Designing a minibinder for a DUF397 domain-containing protein

The target is a DUF397 domain-containing protein from Nocardia uniformis: MNTSTTAPRSGWFKASFSSQSSNCVEVRFGEASVLIRDSKYHGDPFRQPVVSIPTAIWESFLKIVTGTPVDATVIQRLPVIDRDEGTGRTAIRDLHGVCLVYTADEWMAFTAGIYAGEFTPAAA

The starting binder is: QTPLEIRLSIFLAYERFYIRWKKEFERIGDTASAAETEKFLRELRKLIKKSKREVREDRRRRRQ

Predicted structure:
């Protein structure tokens, strides 16, 4: 039976542009925060690094990923995005020092998902 | 690092980030996006200037 009905997101999800095998940006919508983690993590699940972004400014984070300016007073509350030009990897670092590092392919899939509207919370 | 120093480092990181985006928009010929990015960079630079002064004043107070 093919389920044409999309189940509610109950946990971590990734862009449809990521391969199924796949190291990727994973996102979870919480009540007060949107959480980001790296599927490549192999350690203790209770110690897995997670970047947390307040739900109210999640859309602003999506804008900065695609190069869209946001209100300058908001950026101090958002994770910093740094690209290492030598390796092509992208790091995101939050205000608590949590750092997630992604390959160019992983980041491209995440960005494509943003352009496709896949990371926008259900309409409020 | 103090909270004020952390905030300044965030602003400086975002200045570098958006300088790179402005160059990319220029490279692909998206002059409208490049202009919007330059406008944002001017505002961000005002915040950086203010933040640098606040860090200097805070450091002076901590040395007394």
């Amino acid at each position: 039976m093919n389920t044409s009905t999309t189940a509610p997101r109950s946990g971590w999800f990734k862009a449809s542009f990521s391969s199924q095998s796949s190291n990727c940006v994973e996102v979870r919508f919480g009540e007060a925060s949107v959480l980001i983690r790296d599927s490549k993590y192999h350690g203790d699940p209770f110690r897995q690094p997670v970047v947390s972004i307040p739900t109210a400014i999640w859309e602003s984070f999506l804008k900065i990923v695609t190069g869209t300016p946001v209100d300058a007073t908001v950026i101090q509350r958002l994770p910093v995005i740094d690209r290492d030009e030598g390796t092509g990897r992208t790091a995101i670092r939050d205000l608590h020092g949590v750092c997630l590092v992604y390959t160019a392919d992983e980041w491209m899939a995440f960005t494509a998902g943003i352009y496709a509207g896949e990371f926008t919370p259900a309409a409020a | 690092q103090t909270p004020l120093e952390i905030r300044l480092s965030i602003f400086l990181a975002y200045e570098r980030f958006y300088i790179r985006w402005k160059k990319e928009f220029e490279r692909i010929g998206d002059t409208a996006s490049a202009a919007e990015t330059e406008k944002f960079l001017r505002e961000l630079r005002k915040l950086i200037k203010k933040s640098k002064r606040e860090v200097r004043e805070d450091r002076r107070r901590r040395r007394q």

Every structure and binding outcome described here comes from computation rather than experiment.

1. Problem: How do I10E and R20V, both in the binder's first helix, affect the starting design? Solution: The variant ranks worse. Binder Ile10 lies against target Val80 and Leu95, while Arg20 only grazes target Arg83 and Glu85. The variant has no reliable modelled placement. A charge in that nonpolar patch may be costly, though either change could be responsible.

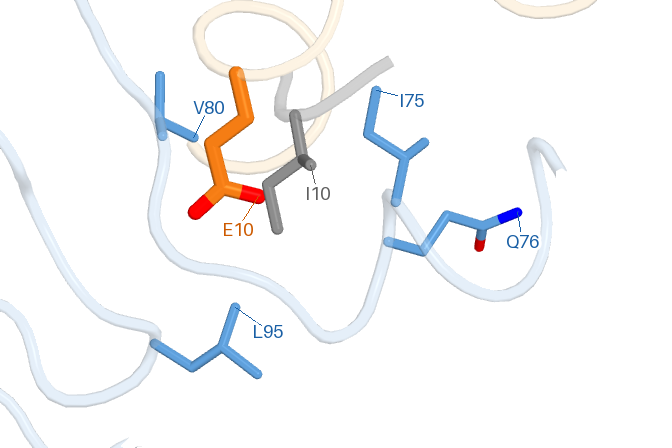
I10E near target Val80 and Leu95, with the old side chain gray, the new one orange and target residues blue. Each close-up shows one of several predicted models, with close polar atoms joined by dashes; the discussion ignores those that don't recur across predictions.

2. Problem: What happens when the starting design takes A13K and, in its second helix, F40Y? Solution: Predicted affinity decreases. Binder Ala13 rests on target Val80, and Phe40 covers target Pro69, Val70, Ala72 and Ile75. Both changes add bulk and polarity at nonpolar contacts, which may explain why no dependable complex emerges.

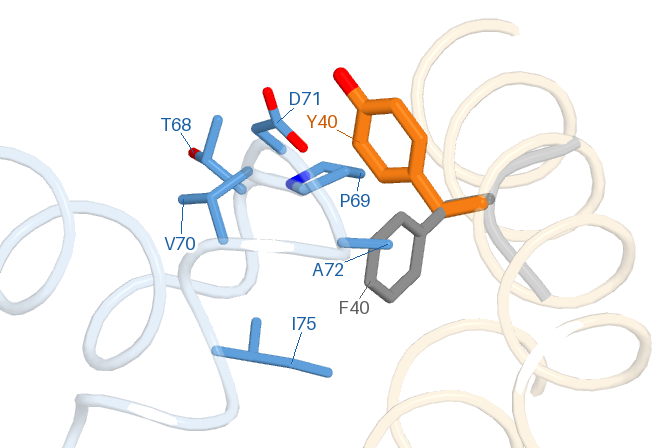
F40Y overlaid on the earlier pose, near target Pro69, Val70, Ala72 and Ile75.

3. Problem: F11Y and Y14F add one hydroxyl to the first helix and remove another. What follows? Solution: The pair ranks better and becomes the running best. Binder Tyr11 keeps the contacts with target Ile75 and Gln76 and adds a hydrogen bond to Gln76. Phe14 gives up a hydrogen bond to the backbone of target Pro79 but still sits against Ile64, Ile75, Pro79 and Val80. Binder Phe25 also reaches target Gly67, while Ile10 leaves target Leu95. This round cannot divide the credit between the changes.

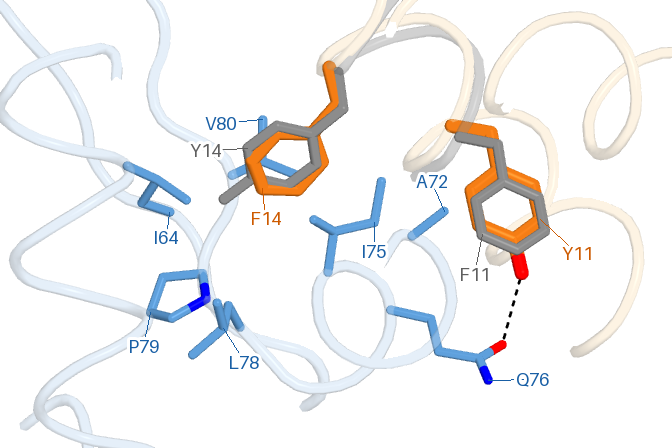
Y14F and F11Y among target Ile64, Ile75, Gln76, Pro79 and Val80.

4. Problem: How does the running best respond to I10Y with A13L? Solution: It ranks far worse. Binder Ile10 and Ala13 both touch target Val80, on a strand. Enlarging both may crowd that surface, although the variant's placement is too uncertain to show it.

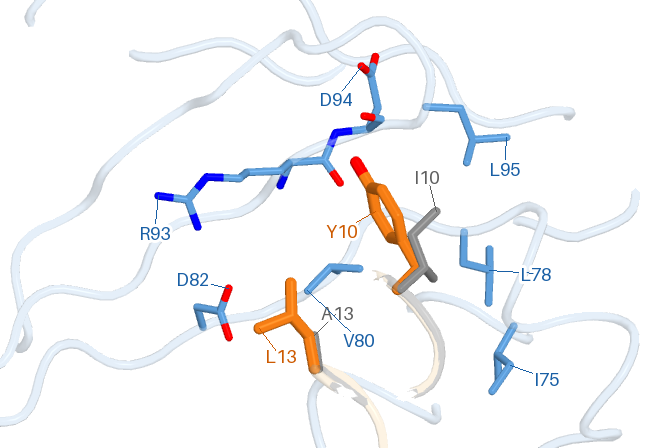
I10Y and A13L overlaid on the earlier pose, near target Val80, Asp82 and Leu95.

5. Problem: What does F40V do on its own? Solution: It is predicted to weaken binding greatly. Binder Phe40 spans target Pro69, Ala72 and Ile75, and with valine no convincing complex forms. Valine is also nonpolar, but probably too short to cover the same area.

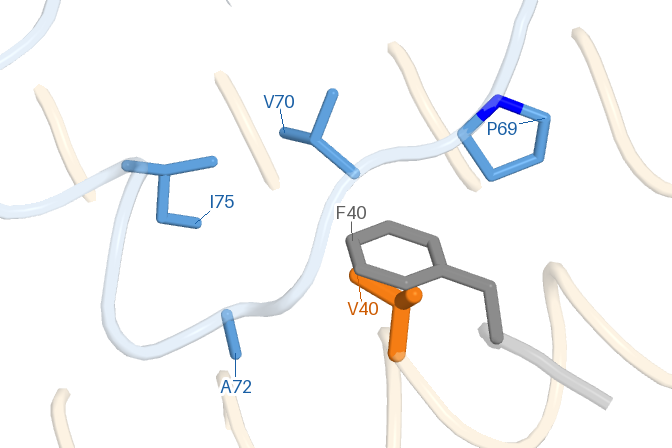
F40V beside target Pro69, Val70, Ala72 and Ile75.

6. Problem: What is the effect of F14P, midway along the first helix? Solution: Predicted affinity decreases sharply. The binder loses the ring that meets target Ile64, Ile75, Pro79 and Val80, and cannot be placed reliably. Proline also lacks the backbone NH needed for helical hydrogen bonding, so it may distort the helix.

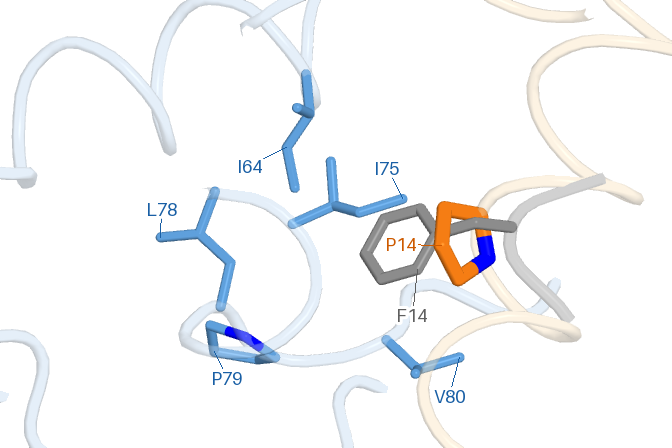
F14P overlaid on the earlier pose, near target Ile64, Ile75, Pro79 and Val80.

7. Problem: How does R7S, early in the first helix, fare? Solution: The variant ranks far worse. Binder Arg7 only brushes target Gln76 in the running best, yet serine leaves the docking uncertain. So light a contact does not explain the loss.

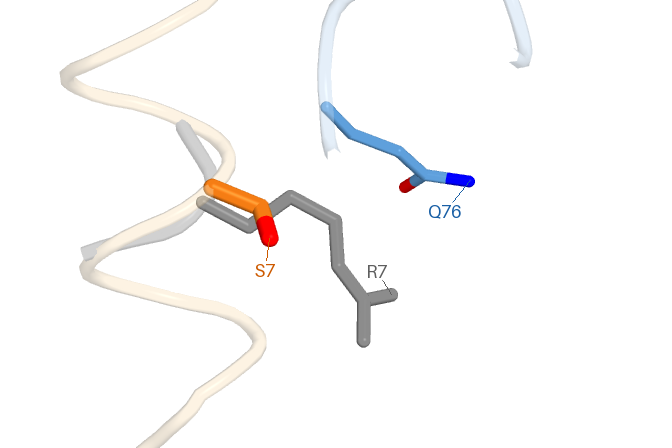
R7S overlaid on the earlier pose, near target Gln76.

8. Problem: E36D shortens an acidic side chain in the second helix. Does it matter? Solution: Predicted affinity stays about the same, and the running best stands. Either residue makes only glancing contact with target Pro69, so the interface probably depends little on this length.

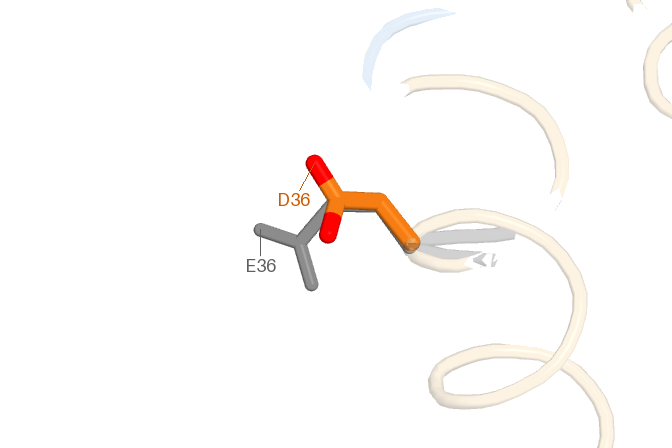
E36D, with no target residue close enough to be drawn.

9. Problem: What comes of W21D with F40N, one in each helix? Solution: Together they are predicted to weaken binding severely. Binder Trp21 lies on target Thr66 and Gly67, and Phe40 on target Pro69, Ala72 and Ile75. Small polar side chains presumably cannot replace these broad rings, and no trustworthy complex is found.

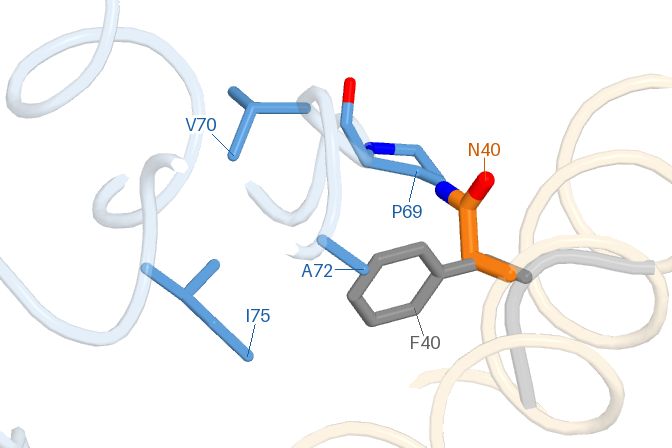
F40N overlaid on the earlier pose, near target Pro69, Val70, Ala72 and Ile75.

10. Problem: How does F17L, in the first helix, compare with the running best? Solution: Predicted affinity increases greatly, and the change is carried forward. Binder Phe17 presses on target Ile64 and Ile81, whereas leucine scarcely reaches them. Elsewhere, binder Ile6 and Arg7 gain contact with target Leu95, and Ile10 with target Asp94. Binder Tyr11 loses its hydrogen bond to target Gln76, and Tyr18 loses both its contact with target Gly67 and its hydrogen bond to the Thr68 backbone. The smaller side chain may let the helix settle into a better overall fit.

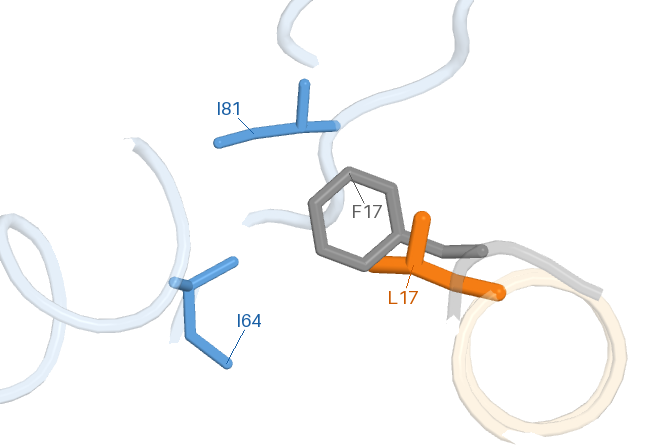
F17L beside target Ile64 and Ile81.

11. Problem: What do P3K and L17M, both in the first helix, do together? Solution: They rank far worse. Binder position 3 has no lasting target contact with either residue. Met17 meets target Ile64 and the Tyr11 hydrogen bond to target Gln76 returns, but binder Ile10, Phe25 and Leu47 lose target Asp94, Pro69 and Gln76, respectively. Methionine may shift the fit unfavorably, though P3K cannot be ruled out.

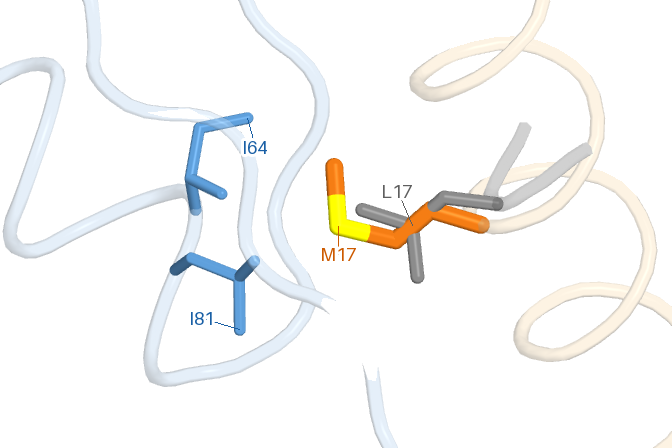
L17M beside target Ile64 and Ile81.

12. Problem: What results from F14L with the second-helix change L47M? Solution: Predicted affinity decreases steeply, leaving no reliable placement. Binder Phe14 fills the site at target Ile64, Ile75, Pro79 and Val80, while Leu47 meets target Ala72 and Gln76. Leucine may underfill the first site, but the two changes are not separated.

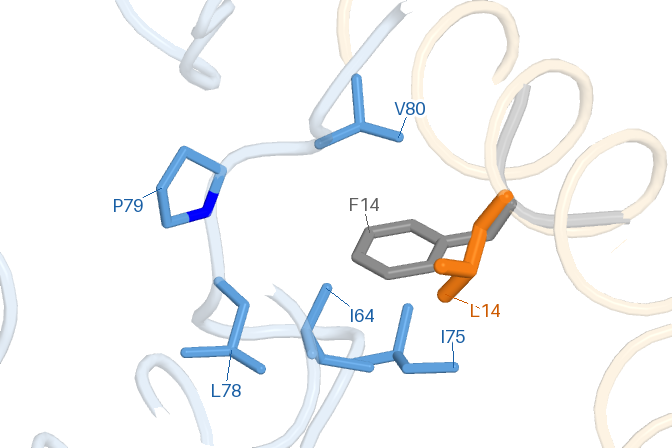
F14L overlaid on the earlier pose, near target Ile64, Ile75, Pro79 and Val80.

13. Problem: How does the binder fare with P3L in the first helix and L44W in the second? Solution: This pair ranks far worse. Binder Pro3 makes no stable target contact, and Leu44 just skims target Ala72. The variant cannot be docked with confidence. Tryptophan may be too bulky here, but these sparse contacts do not settle the cause.

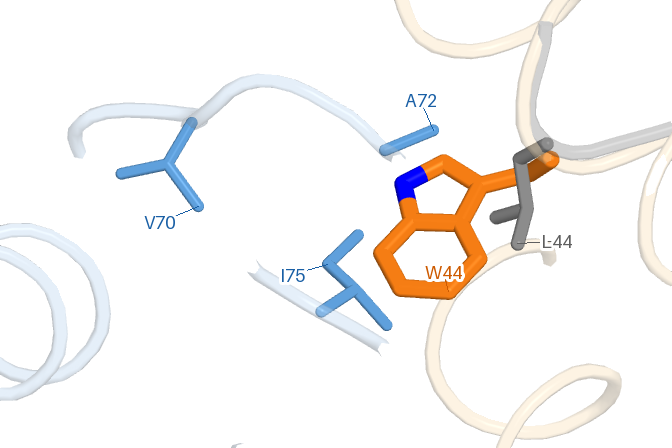
L44W overlaid on the earlier pose, near target Val70, Ala72 and Ile75.

14. Problem: What does F40N do alone? Solution: It is predicted to weaken binding markedly. Binder Phe40 now lies along the target loop at Pro69, Val70 and Asp71, and asparagine yields no dependable complex. Together with the valine result, this suggests a need for a broad nonpolar side chain.

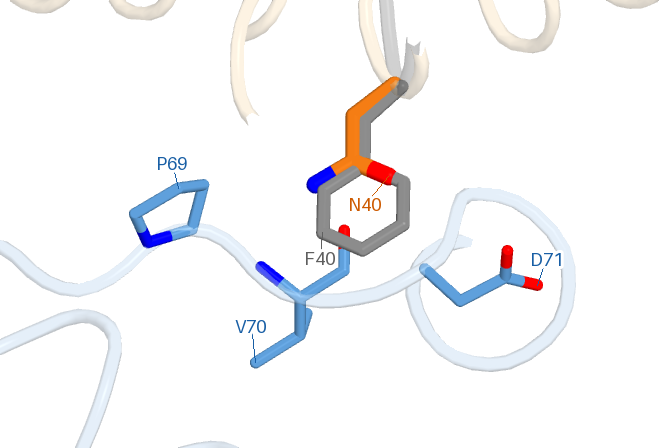
F40N overlaid on the earlier pose, near target Pro69, Val70 and Asp71.

15. Problem: A13G removes a methyl group from the first helix. What is the outcome? Solution: The variant ranks better and takes over as the running best. Binder Ala13 rests on target Val80, whereas glycine lightly approaches Val80, Asp82 and Arg93. Glycine usually destabilizes helices, but here it may let the helix lie closer to the target's strands. That would fit the losses with lysine and leucine, though each came with another change.

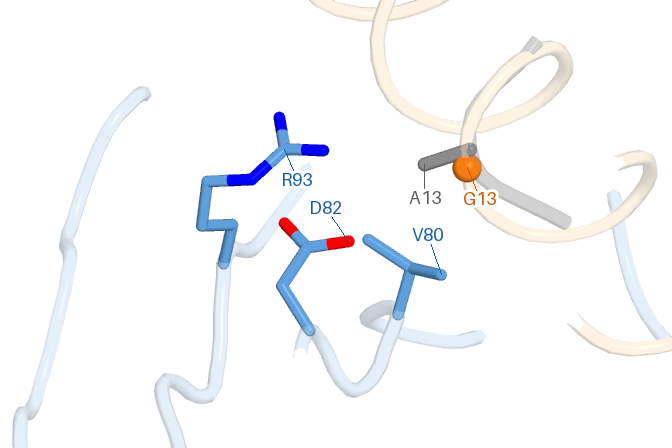
A13G beside target Val80, Asp82 and Arg93.

16. Problem: What happens with T2I, in the binder's N-terminal loop? Solution: Predicted affinity decreases greatly. Binder Thr2 has no persistent target contact, while Ile2 reaches target Leu95. However, binder Arg7 leaves Leu95, Ile10 leaves target Asp94, and Ser9 loses a hydrogen bond to target Arg93. The new contact appears to displace more useful ones.

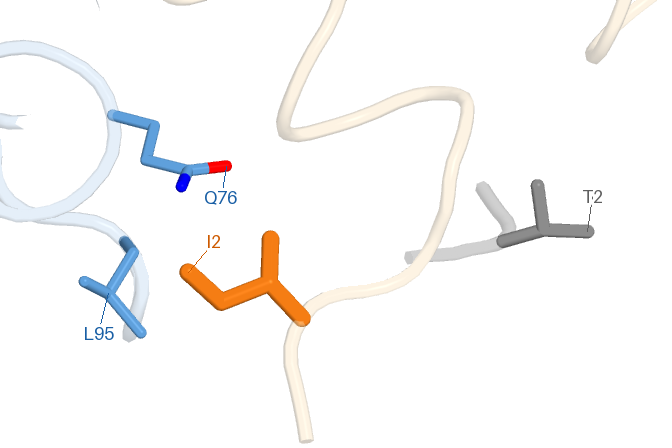
T2I near target Gln76 and Leu95, with the old binder overlaid on the new pose.

17. Problem: F14Y restores the starting residue at position 14. How does it fare now? Solution: It ranks far worse. Binder Tyr14 keeps the contacts with target Ile64, Ile75, Pro79 and Val80 and regains the hydrogen bond to the Pro79 backbone, while binder Thr37 loses target Pro69. Burying the hydroxyl may cost more than that bond repays, or may tilt the binder.

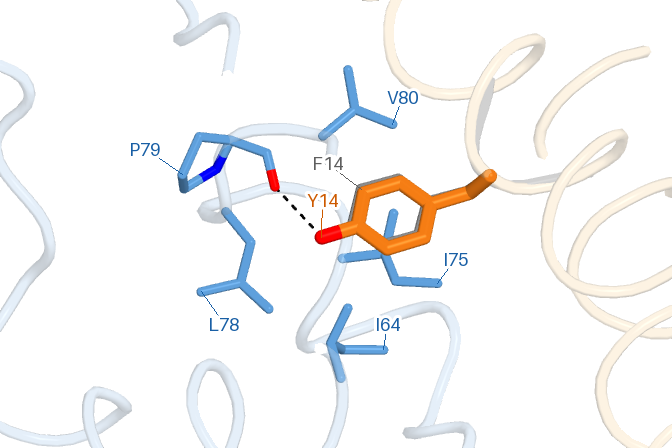
F14Y among target Ile64, Ile75, Pro79 and Val80.

The overall best design comes from round 15. It carries F11Y, A13G, Y14F and F17L, ranks far better than the start, and has a confidently predicted interface: QTPLEIRLSIYLGFERLYIRWKKEFERIGDTASAAETEKFLRELRKLIKKSKREVREDRRRRRQ

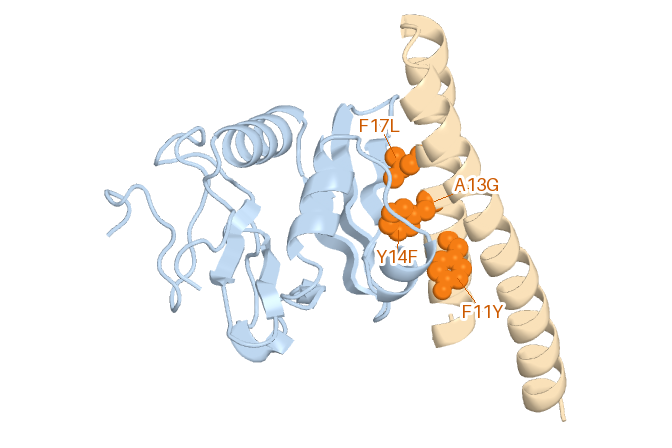
The whole final complex, with the target pale blue, the binder pale orange and side chains that differ from the start as orange spheres.

For this target, the predictions favor a mostly nonpolar interface anchored by two binder phenylalanines: Phe14 against target Ile64, Ile75, Pro79 and Val80, and Phe40 along the target's Pro69 loop. Binder Tyr18, Trp21 and Phe25 add rings around Pro69, while Tyr11 and Leu47 meet the target helix at Gln76. Binder Ile6, Arg7 and Ile10 gather at target Leu95. Polar support comes from hydrogen bonds of binder Ser9 to target Arg93 and of Tyr18 to the target's Val70 backbone. Binder Arg16 also forms a salt bridge with target Asp82, though it sits near the like-charged Arg93.

The predictions also favor less bulk facing the target's strands, with glycine at binder position 13 and leucine at 17. They disfavor tyrosine or proline at 14, small side chains at 40, serine at 7 and isoleucine at 2. An added contact or hydrogen bond is worth keeping only if the predicted fit of the whole binder improves.